A binder for this site on QueD, a bacterial enzyme of queuosine biosynthesis, faced a mixed chemical problem. The surface was a largely helical patch in which nonpolar side chains lay among acidic ones, with a loop at its edge. Covering nonpolar groups is generally favorable, but covering a charged or polar group strips it of water, a cost that a suitable partner has to repay.

The target sequence was: MSDATIFVRFTFAGFHRWAGAPAGRSYLADRHRHLFHVEVRMQVAHDDREVEFHDLQDEARVIFEAFSVNGHFGSHSCEMLGRELGSALVEHYQRPVSVIVSEDGECGAQVEVAPA

The starting design, a 66-residue minibinder with two helices, was: MRTLKHINDTFDIALGIMVRFLYANLEDADSGEEIEQVVKDFEEDLKKLEKRHKERKENLLKRLRQ

All structures and binding effects described here were predicted by computation, and none is an experimental finding.

At the start, the binder's first helix laid Thr10, Ile13, Ile17, Met18 and Phe21 along a strip formed mainly by target Val62, Ile63, Ala66 and Phe67, while its Arg20 paired with target Glu84. The second helix offered Arg52, Arg56 and Arg63 to target Glu65, Asp58 and Asp55, respectively. Each design was made from the best one so far, called the baseline, and compared with it. Residues belong to the binder unless identified as the target's.

The first design changed Arg2 to Gln, Thr10 to Val and Lys62 to Glu. Of the old residues, only Thr10 had a lasting contact, resting against target Glu59, Val62 and Ile63. The substitutions appeared to have no effect on predicted binding, and the baseline stayed. Val10, similar in shape to threonine, kept the same neighbors, and Glu62 made no contact. Gln2 formed hydrogen bonds with target Asp55 and Glu59, but Asp9 slipped off target His92, so gains and losses may have cancelled.

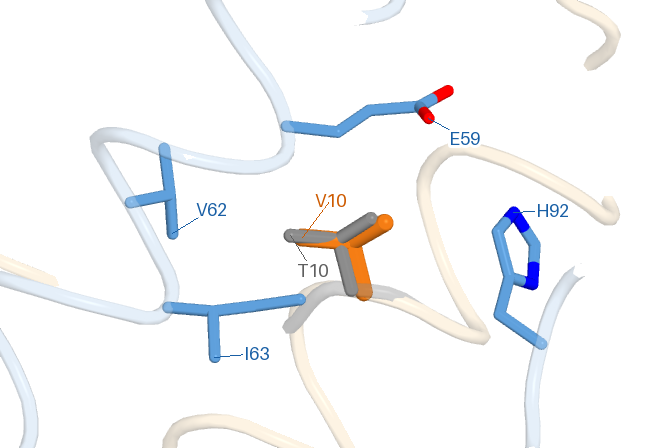
Thr10 to Val is shown near target Glu59, Val62, Ile63 and His92, with the old side chain gray, the new one orange and target residues blue. Only one of the repeated predictions is pictured each time, with dashes for its possible hydrogen bonds; the text follows the consensus of the predictions, so the two can differ.

The next design combined Arg2 to Gln with Phe21 to Asn. Arg2, in the loop before the first helix, had no regular partner, whereas Phe21 leaned on target Phe67. With these changes the binder's predicted affinity rose, and this became the baseline. Gln2 lay against target Asp55 and hydrogen-bonded to it, while Asn21 only grazed target Ala66 and Phe67. The aromatic contact at position 21 therefore seemed dispensable, though neither substitution could take sole credit.

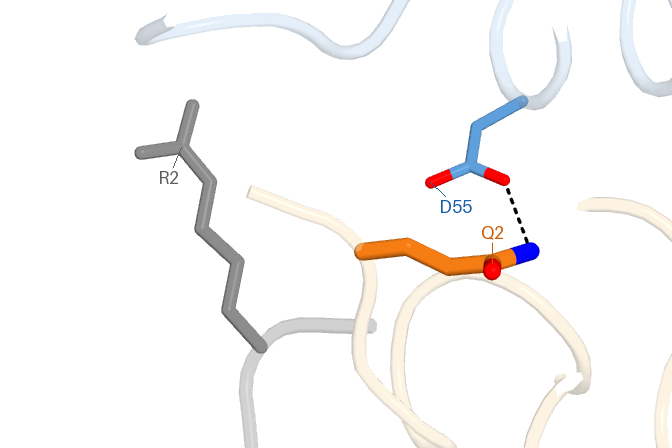
Arg2 to Gln is shown beside target Asp55, with the old binder laid onto the new pose.

Then came Ile17 to Phe and Val39 to Ile. Ile17 sat against target Ala66 and Phe67, and Val39, in the second helix, did not engage the target. The computed verdict was improved binding, and both were carried forward. Phe17 kept the same partners, but its broad ring plausibly covered them more fully than a branched chain could. Ile39 made no contact. Elsewhere, Gln2 gained a hydrogen bond to target Glu59, and Asn21 reached the backbone of target Phe67 and settled against target Val69.

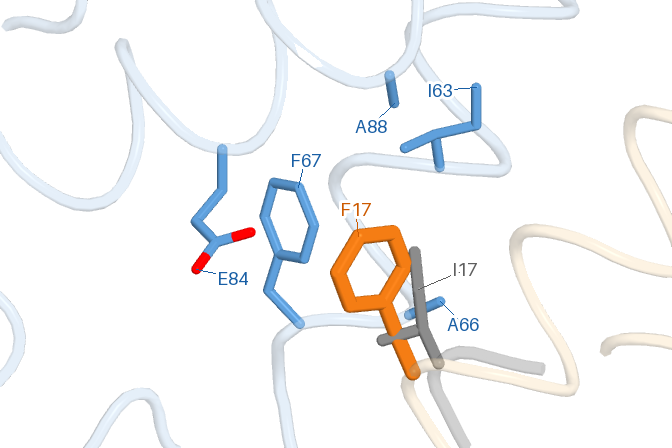
Ile17 to Phe is shown among target Ile63, Ala66, Phe67, Glu84 and Ala88.

Phe17 to Ile was next paired with Lys48 to Arg. The ring lay on target Ala66 and Phe67, while the lysine only brushed target Asn70. This form was predicted to perform worse than the baseline and was dropped. Arg48 made a salt bridge with target Glu65 and a hydrogen bond to target Asn70, which Asp41 and Glu44 also engaged. Ile17 still touched the same partners, but Asn21 lost its hold on target Phe67 and Val69. The new polar contacts apparently could not offset the changes along the first helix.

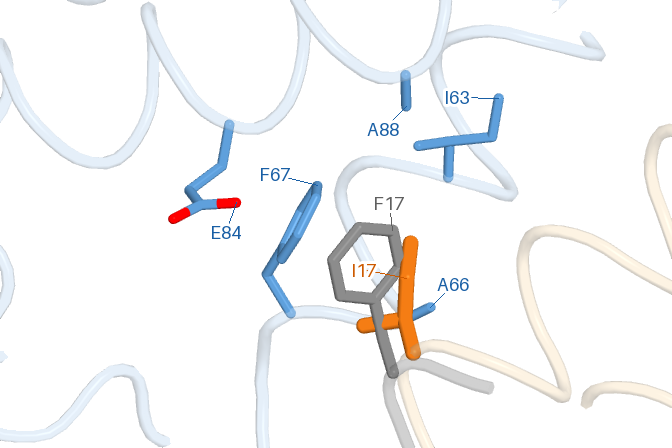
Phe17 to Ile is shown with target Ile63, Ala66, Phe67, Glu84 and Ala88.

Another design joined Ile7 to Val, at a position off the interface, with Phe17 to Ile, over target Ala66 and Phe67. Its modelled association was disfavored relative to the baseline, which was kept. His6 gained a hydrogen bond to target Tyr93, but Gln2 lost bonds to target Asp55 and Glu59, and Asn21 left target Val69. The shared substitution in two setbacks pointed toward the ring, which may have helped seat the whole helix.

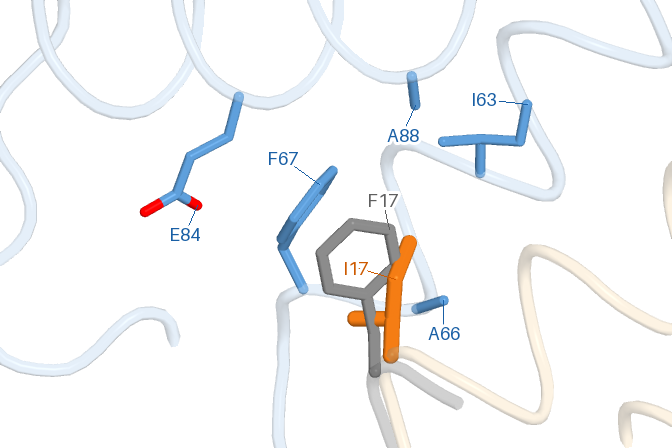
Phe17 to Ile is shown facing target Ala66 and Phe67, with Ile63, Glu84 and Ala88 of the target nearby.

The following design changed Ile13 to Leu, Ala14 to Asp and Phe17 to Asn. Ile13 touched target Ile63 and His92, Ala14 lay just within reach of target Val62 and Ala66, and Phe17 covered target Ala66 and Phe67. The set made the binder a far poorer predicted partner and was discarded. It could not be placed reliably on the target, so its contacts were unknown. A charge and an amide facing the nonpolar strip would probably have shed water with little in return.

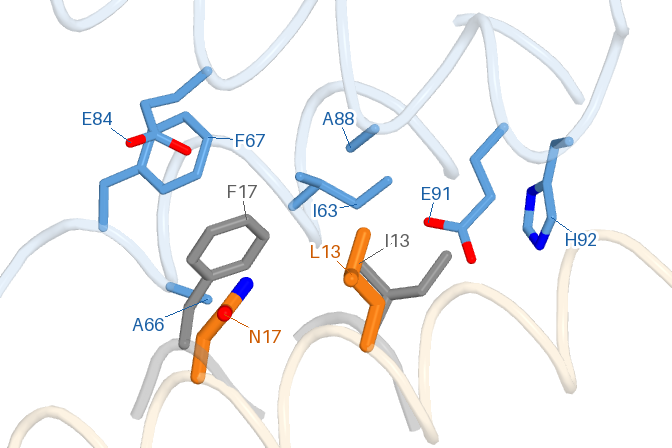
Phe17 to Asn and Ile13 to Leu are shown near target Ile63, Ala66, Phe67 and His92, with the variant laid onto the earlier design's pose.

Met18 to Leu, Val19 to Lys and Lys48 to Arg were tried together. Met18 rested on target Ala66, Val19 had no partner, and Lys48 skimmed target Asn70. The combination appeared to improve predicted binding, and all three entered the baseline. Leu18 stayed on target Ala66, and Lys19 made no contact. Arg48 again linked target Glu65 and Asn70, as suits a flat guanidinium group able to donate hydrogen bonds in several directions. Asp41 and Glu44 bonded to target Asn70, and Asn21 to the backbone of target Ala66. This network, now alongside Phe17, was a likely contributor.

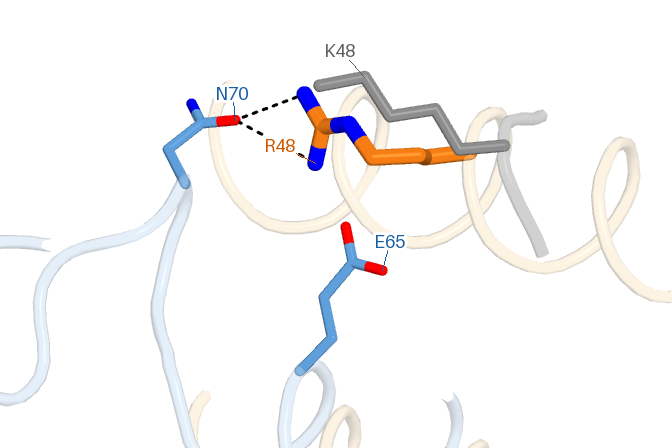
Lys48 to Arg is shown with target Glu65 and Asn70.

The next design made Met1 to His, Phe17 to Ile and Tyr23 to Glu. Met1 lightly touched target Glu52 and Asp55, Phe17 lay on target Ala66 and Phe67, and Tyr23 was outside the interface. Predicted affinity fell sharply, and the baseline stood. Ile17 kept its neighbors, while His1 and Glu23 had none on the target. His6 moved against target Asp55, but Gln2 lost its bond to that residue's backbone, Thr10 left target Ile63, and Arg20 parted from target Glu84. The new glutamate may have competed for Arg20, though that was only a possibility.

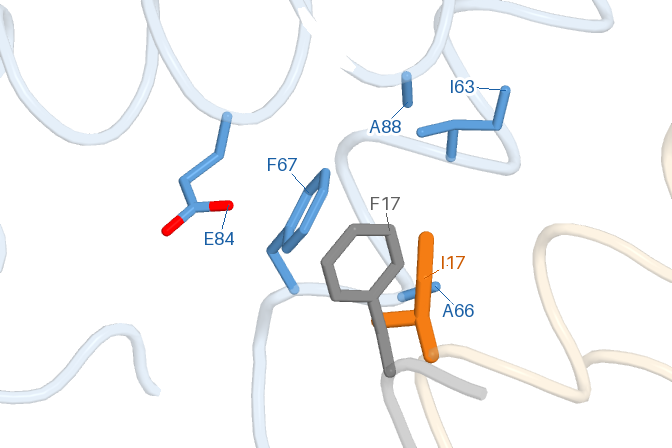
Phe17 to Ile is shown in the region of target Ile63, Ala66, Phe67, Glu84 and Ala88.

Thr10 to Val and Leu61 to Glu then accompanied Phe17 to Ile. Thr10 met target Glu59, Val62 and Ile63, Phe17 had its usual partners, and Leu61 had none. The computed verdict was much worse binding, so nothing was retained. Val10 fell short of target Ile63, and Gln2 and Asn21 lost bonds to the target backbone. Glu61 made no contact, and the interface alone did not explain so large a drop.

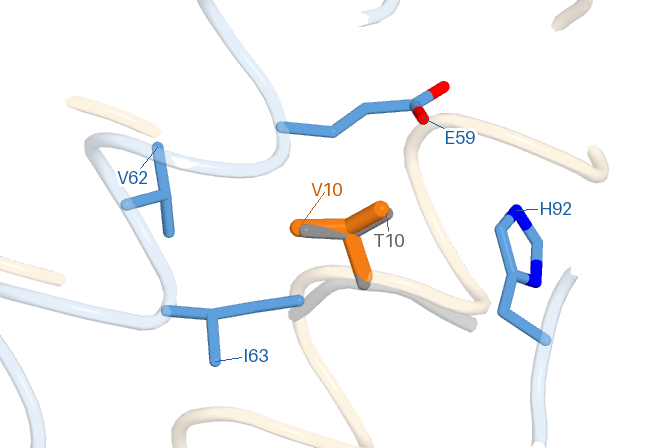
Thr10 to Val is shown with target Glu59, Val62, Ile63 and His92.

His6 to Ser was also combined with Phe17 to Ile, the position over target Ala66 and Phe67. His6, early in the first helix, lay against target Glu59, His92 and Tyr93 and hydrogen-bonded to the glutamate and tyrosine. This form was expected to bind less well than the baseline and was set aside. Ser6 bonded to target Glu59 and His92 but was too small to reproduce the packing. Gln2 and Asn21 again lost bonds to the target backbone. Any cost of the serine could not be separated from that of Ile17.

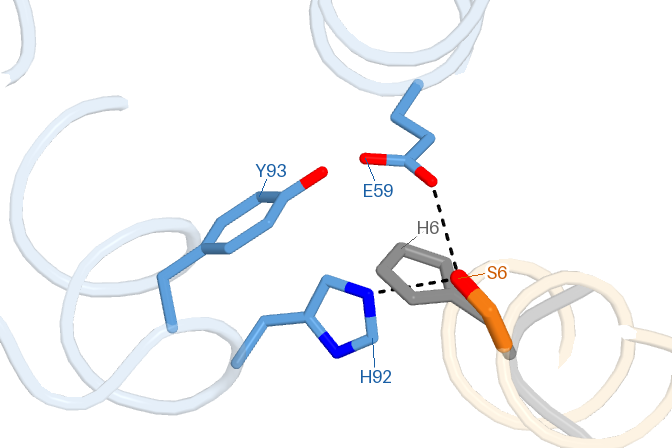
His6 to Ser is shown with target Glu59, His92 and Tyr93.

A related design made His6 to Ser and Phe17 to Ile, at those same sites, plus Met1 to His, near target Glu52 and Asp55. Its predicted association was also disfavored, leaving the baseline unchanged. His1 only grazed target Asp55, and the other contact changes repeated those of the previous design. Position 1 thus seemed to matter little, which cast suspicion on Tyr23 to Glu in the earlier sharp fall.

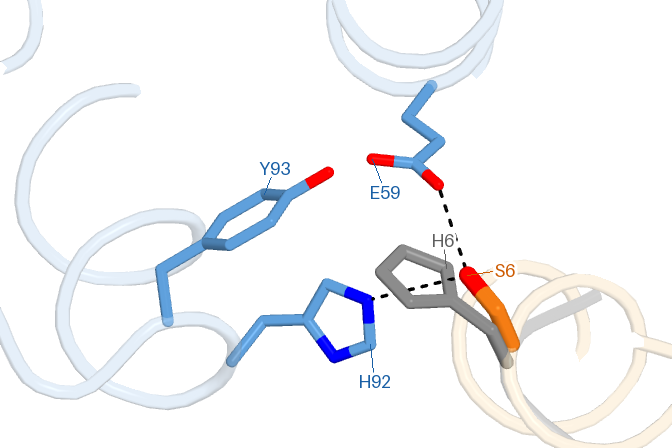
His6 to Ser is shown beside target Glu59, His92 and Tyr93.

Thr10 to Ile came next, with Phe17 to Ile. The old residues touched target Glu59, Val62 and Ile63, and target Ala66 and Phe67, respectively. The pair made a poorer predicted binder than the baseline and was not kept. The larger Ile10 additionally reached target His92, yet Gln2 and Asn21 lost their bonds to the backbone of target Asp55 and Phe67. Extra nonpolar surface at position 10 apparently did not replace the ring.

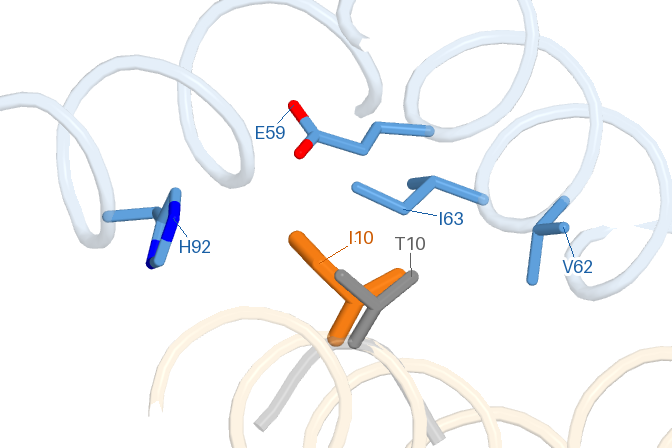
Thr10 to Ile is shown among target Glu59, Val62, Ile63 and His92.

In the second helix, one design changed Arg48 to Tyr, Arg56 to Ala and Arg63 to Phe. Arg48 linked target Glu65 and Asn70, Arg56 by now only skimmed target Asp55, Asp58, Glu59 and Val62, and Arg63 formed salt bridges with target Glu52 and Asp55. The substitutions appeared to impair predicted binding severely and were rejected. Tyr48 hardly reached target Glu65, Ala56 and Phe63 found no partners, and Glu44 released target Asn70. Arg52 also came close to the like-charged target Arg61. Removing so much positive charge opposite an acidic surface was the likely cause.

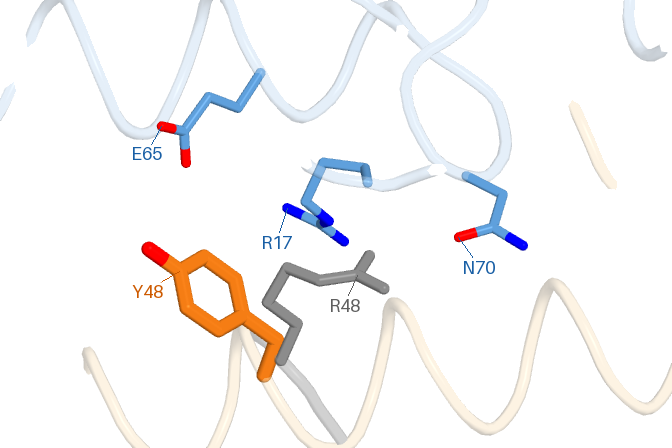
Arg48 to Tyr is shown with target Arg17, Glu65 and Asn70.

Met1 to Leu, Asn21 to Thr and Leu49 to Met followed. Met1 grazed target Glu52 and Asp55, and Leu49 grazed target Val62. Asn21 touched target Val69 and hydrogen-bonded to the backbone of target Ala66, Phe67 and Ser68. Computed affinity dropped steeply, and the baseline held. Thr21 nestled against target Phe67, Ser68 and Val69 but bonded only to the Phe67 backbone. Leu1 stayed peripheral, Met49 reached target Ala66, and Phe17 took over from Ile13 on target Ile63, while Gln2 lost a bond to target Asp55. A hydroxyl probably could not match the amide's fit to the backbone where the target helix ended, although the other substitutions may have contributed.

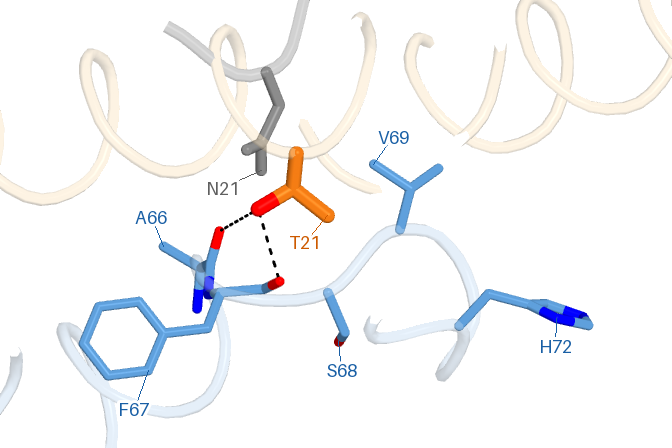
Asn21 to Thr is shown with target Ala66, Phe67, Ser68, Val69 and His72.

Another design made Gln2 to Arg, Thr10 to Ile and Arg48 to Lys. Gln2 was hydrogen-bonded to target Asp55, Thr10 rested on target Glu59, Val62 and Ile63, and Arg48 held target Glu65 and Asn70. The predicted verdict was weaker binding, and the design was dropped. Ile10 again reached target His92, but Arg2 found no partner and Lys48 only brushed its neighbors. Positive charge alone seemed insufficient at these positions without the geometry to form hydrogen bonds.

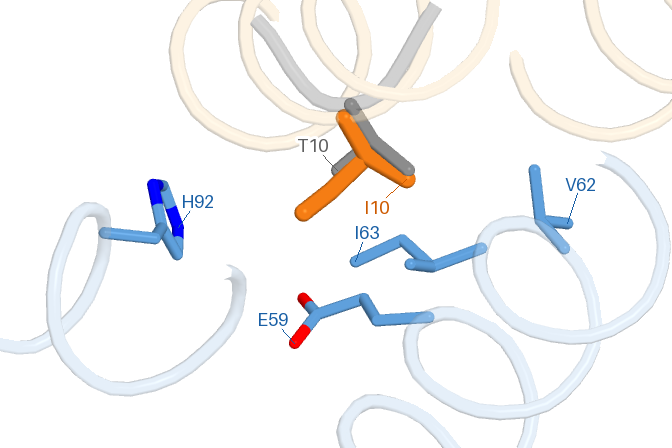
Thr10 to Ile is shown facing target Glu59, Val62, Ile63 and His92.

Thr10 to Val was then joined by Leu18 to Ile and Glu44 to Ser. Thr10 had its usual neighbors, Leu18 lay on target Ala66, and Glu44 bonded to target Asn70. This form was predicted to perform worse than the baseline, which remained. Val10 and Ile18 preserved the old contacts, and Phe17 added target Ile63 and Ala88. However, the short Ser44 scarcely reached target Asn70, Asp41 lost its bond there, and Gln2 lost its bond to the backbone of target Asp55. The thinner polar network was a plausible reason.

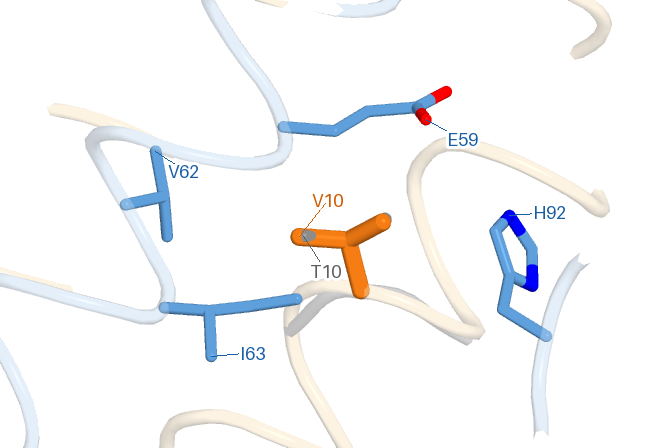
Thr10 to Val is shown next to target Glu59, Val62, Ile63 and His92.

The best design overall carried Arg2 to Gln, Ile17 to Phe, Met18 to Leu, Val19 to Lys, Phe21 to Asn, Val39 to Ile and Lys48 to Arg. It was predicted to bind far better than the start, with a confidently modelled interface.

Its sequence was: MQTLKHINDTFDIALGFLKRNLYANLEDADSGEEIEQVIKDFEEDLKRLEKRHKERKENLLKRLRQ

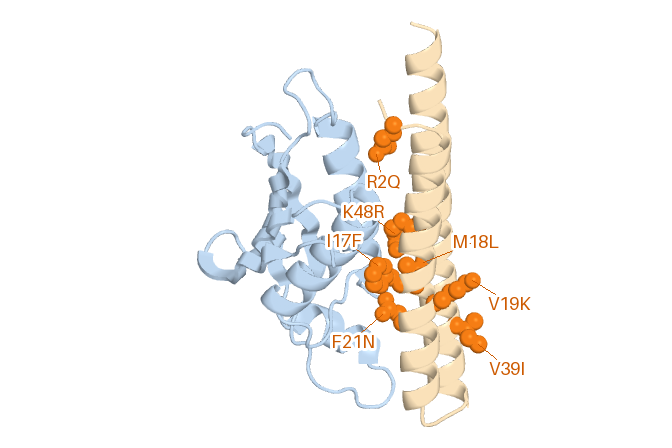
The final complex is shown with the target pale blue, the binder pale orange and the side chains that differ from the start as orange spheres.

For this target, the predictions favored a nonpolar center held by well-fitted polar groups. The center called for an aromatic ring at position 17 over target Ala66 and Phe67, flanked by Ile13 and Leu18, with a small Ala14 and no demonstrated benefit from replacing Thr10. Around it, the favored design placed Gln2 at target Asp55, His6 against target Glu59, His92 and Tyr93, and the Asn21 amide along the backbone of target Ala66 through Ser68. Asp41, Glu44, Asp45 and Arg48 surrounded target Asn70, while arginines at 20, 48, 52 and 63 met the target's acids. Because substitutions came in groups, these preferences remained inferences. The predictions argued against returning to isoleucine at 17, putting charge or amides against the nonpolar center, shortening the polar side chains at 21 and 44, and stripping arginines from the second helix.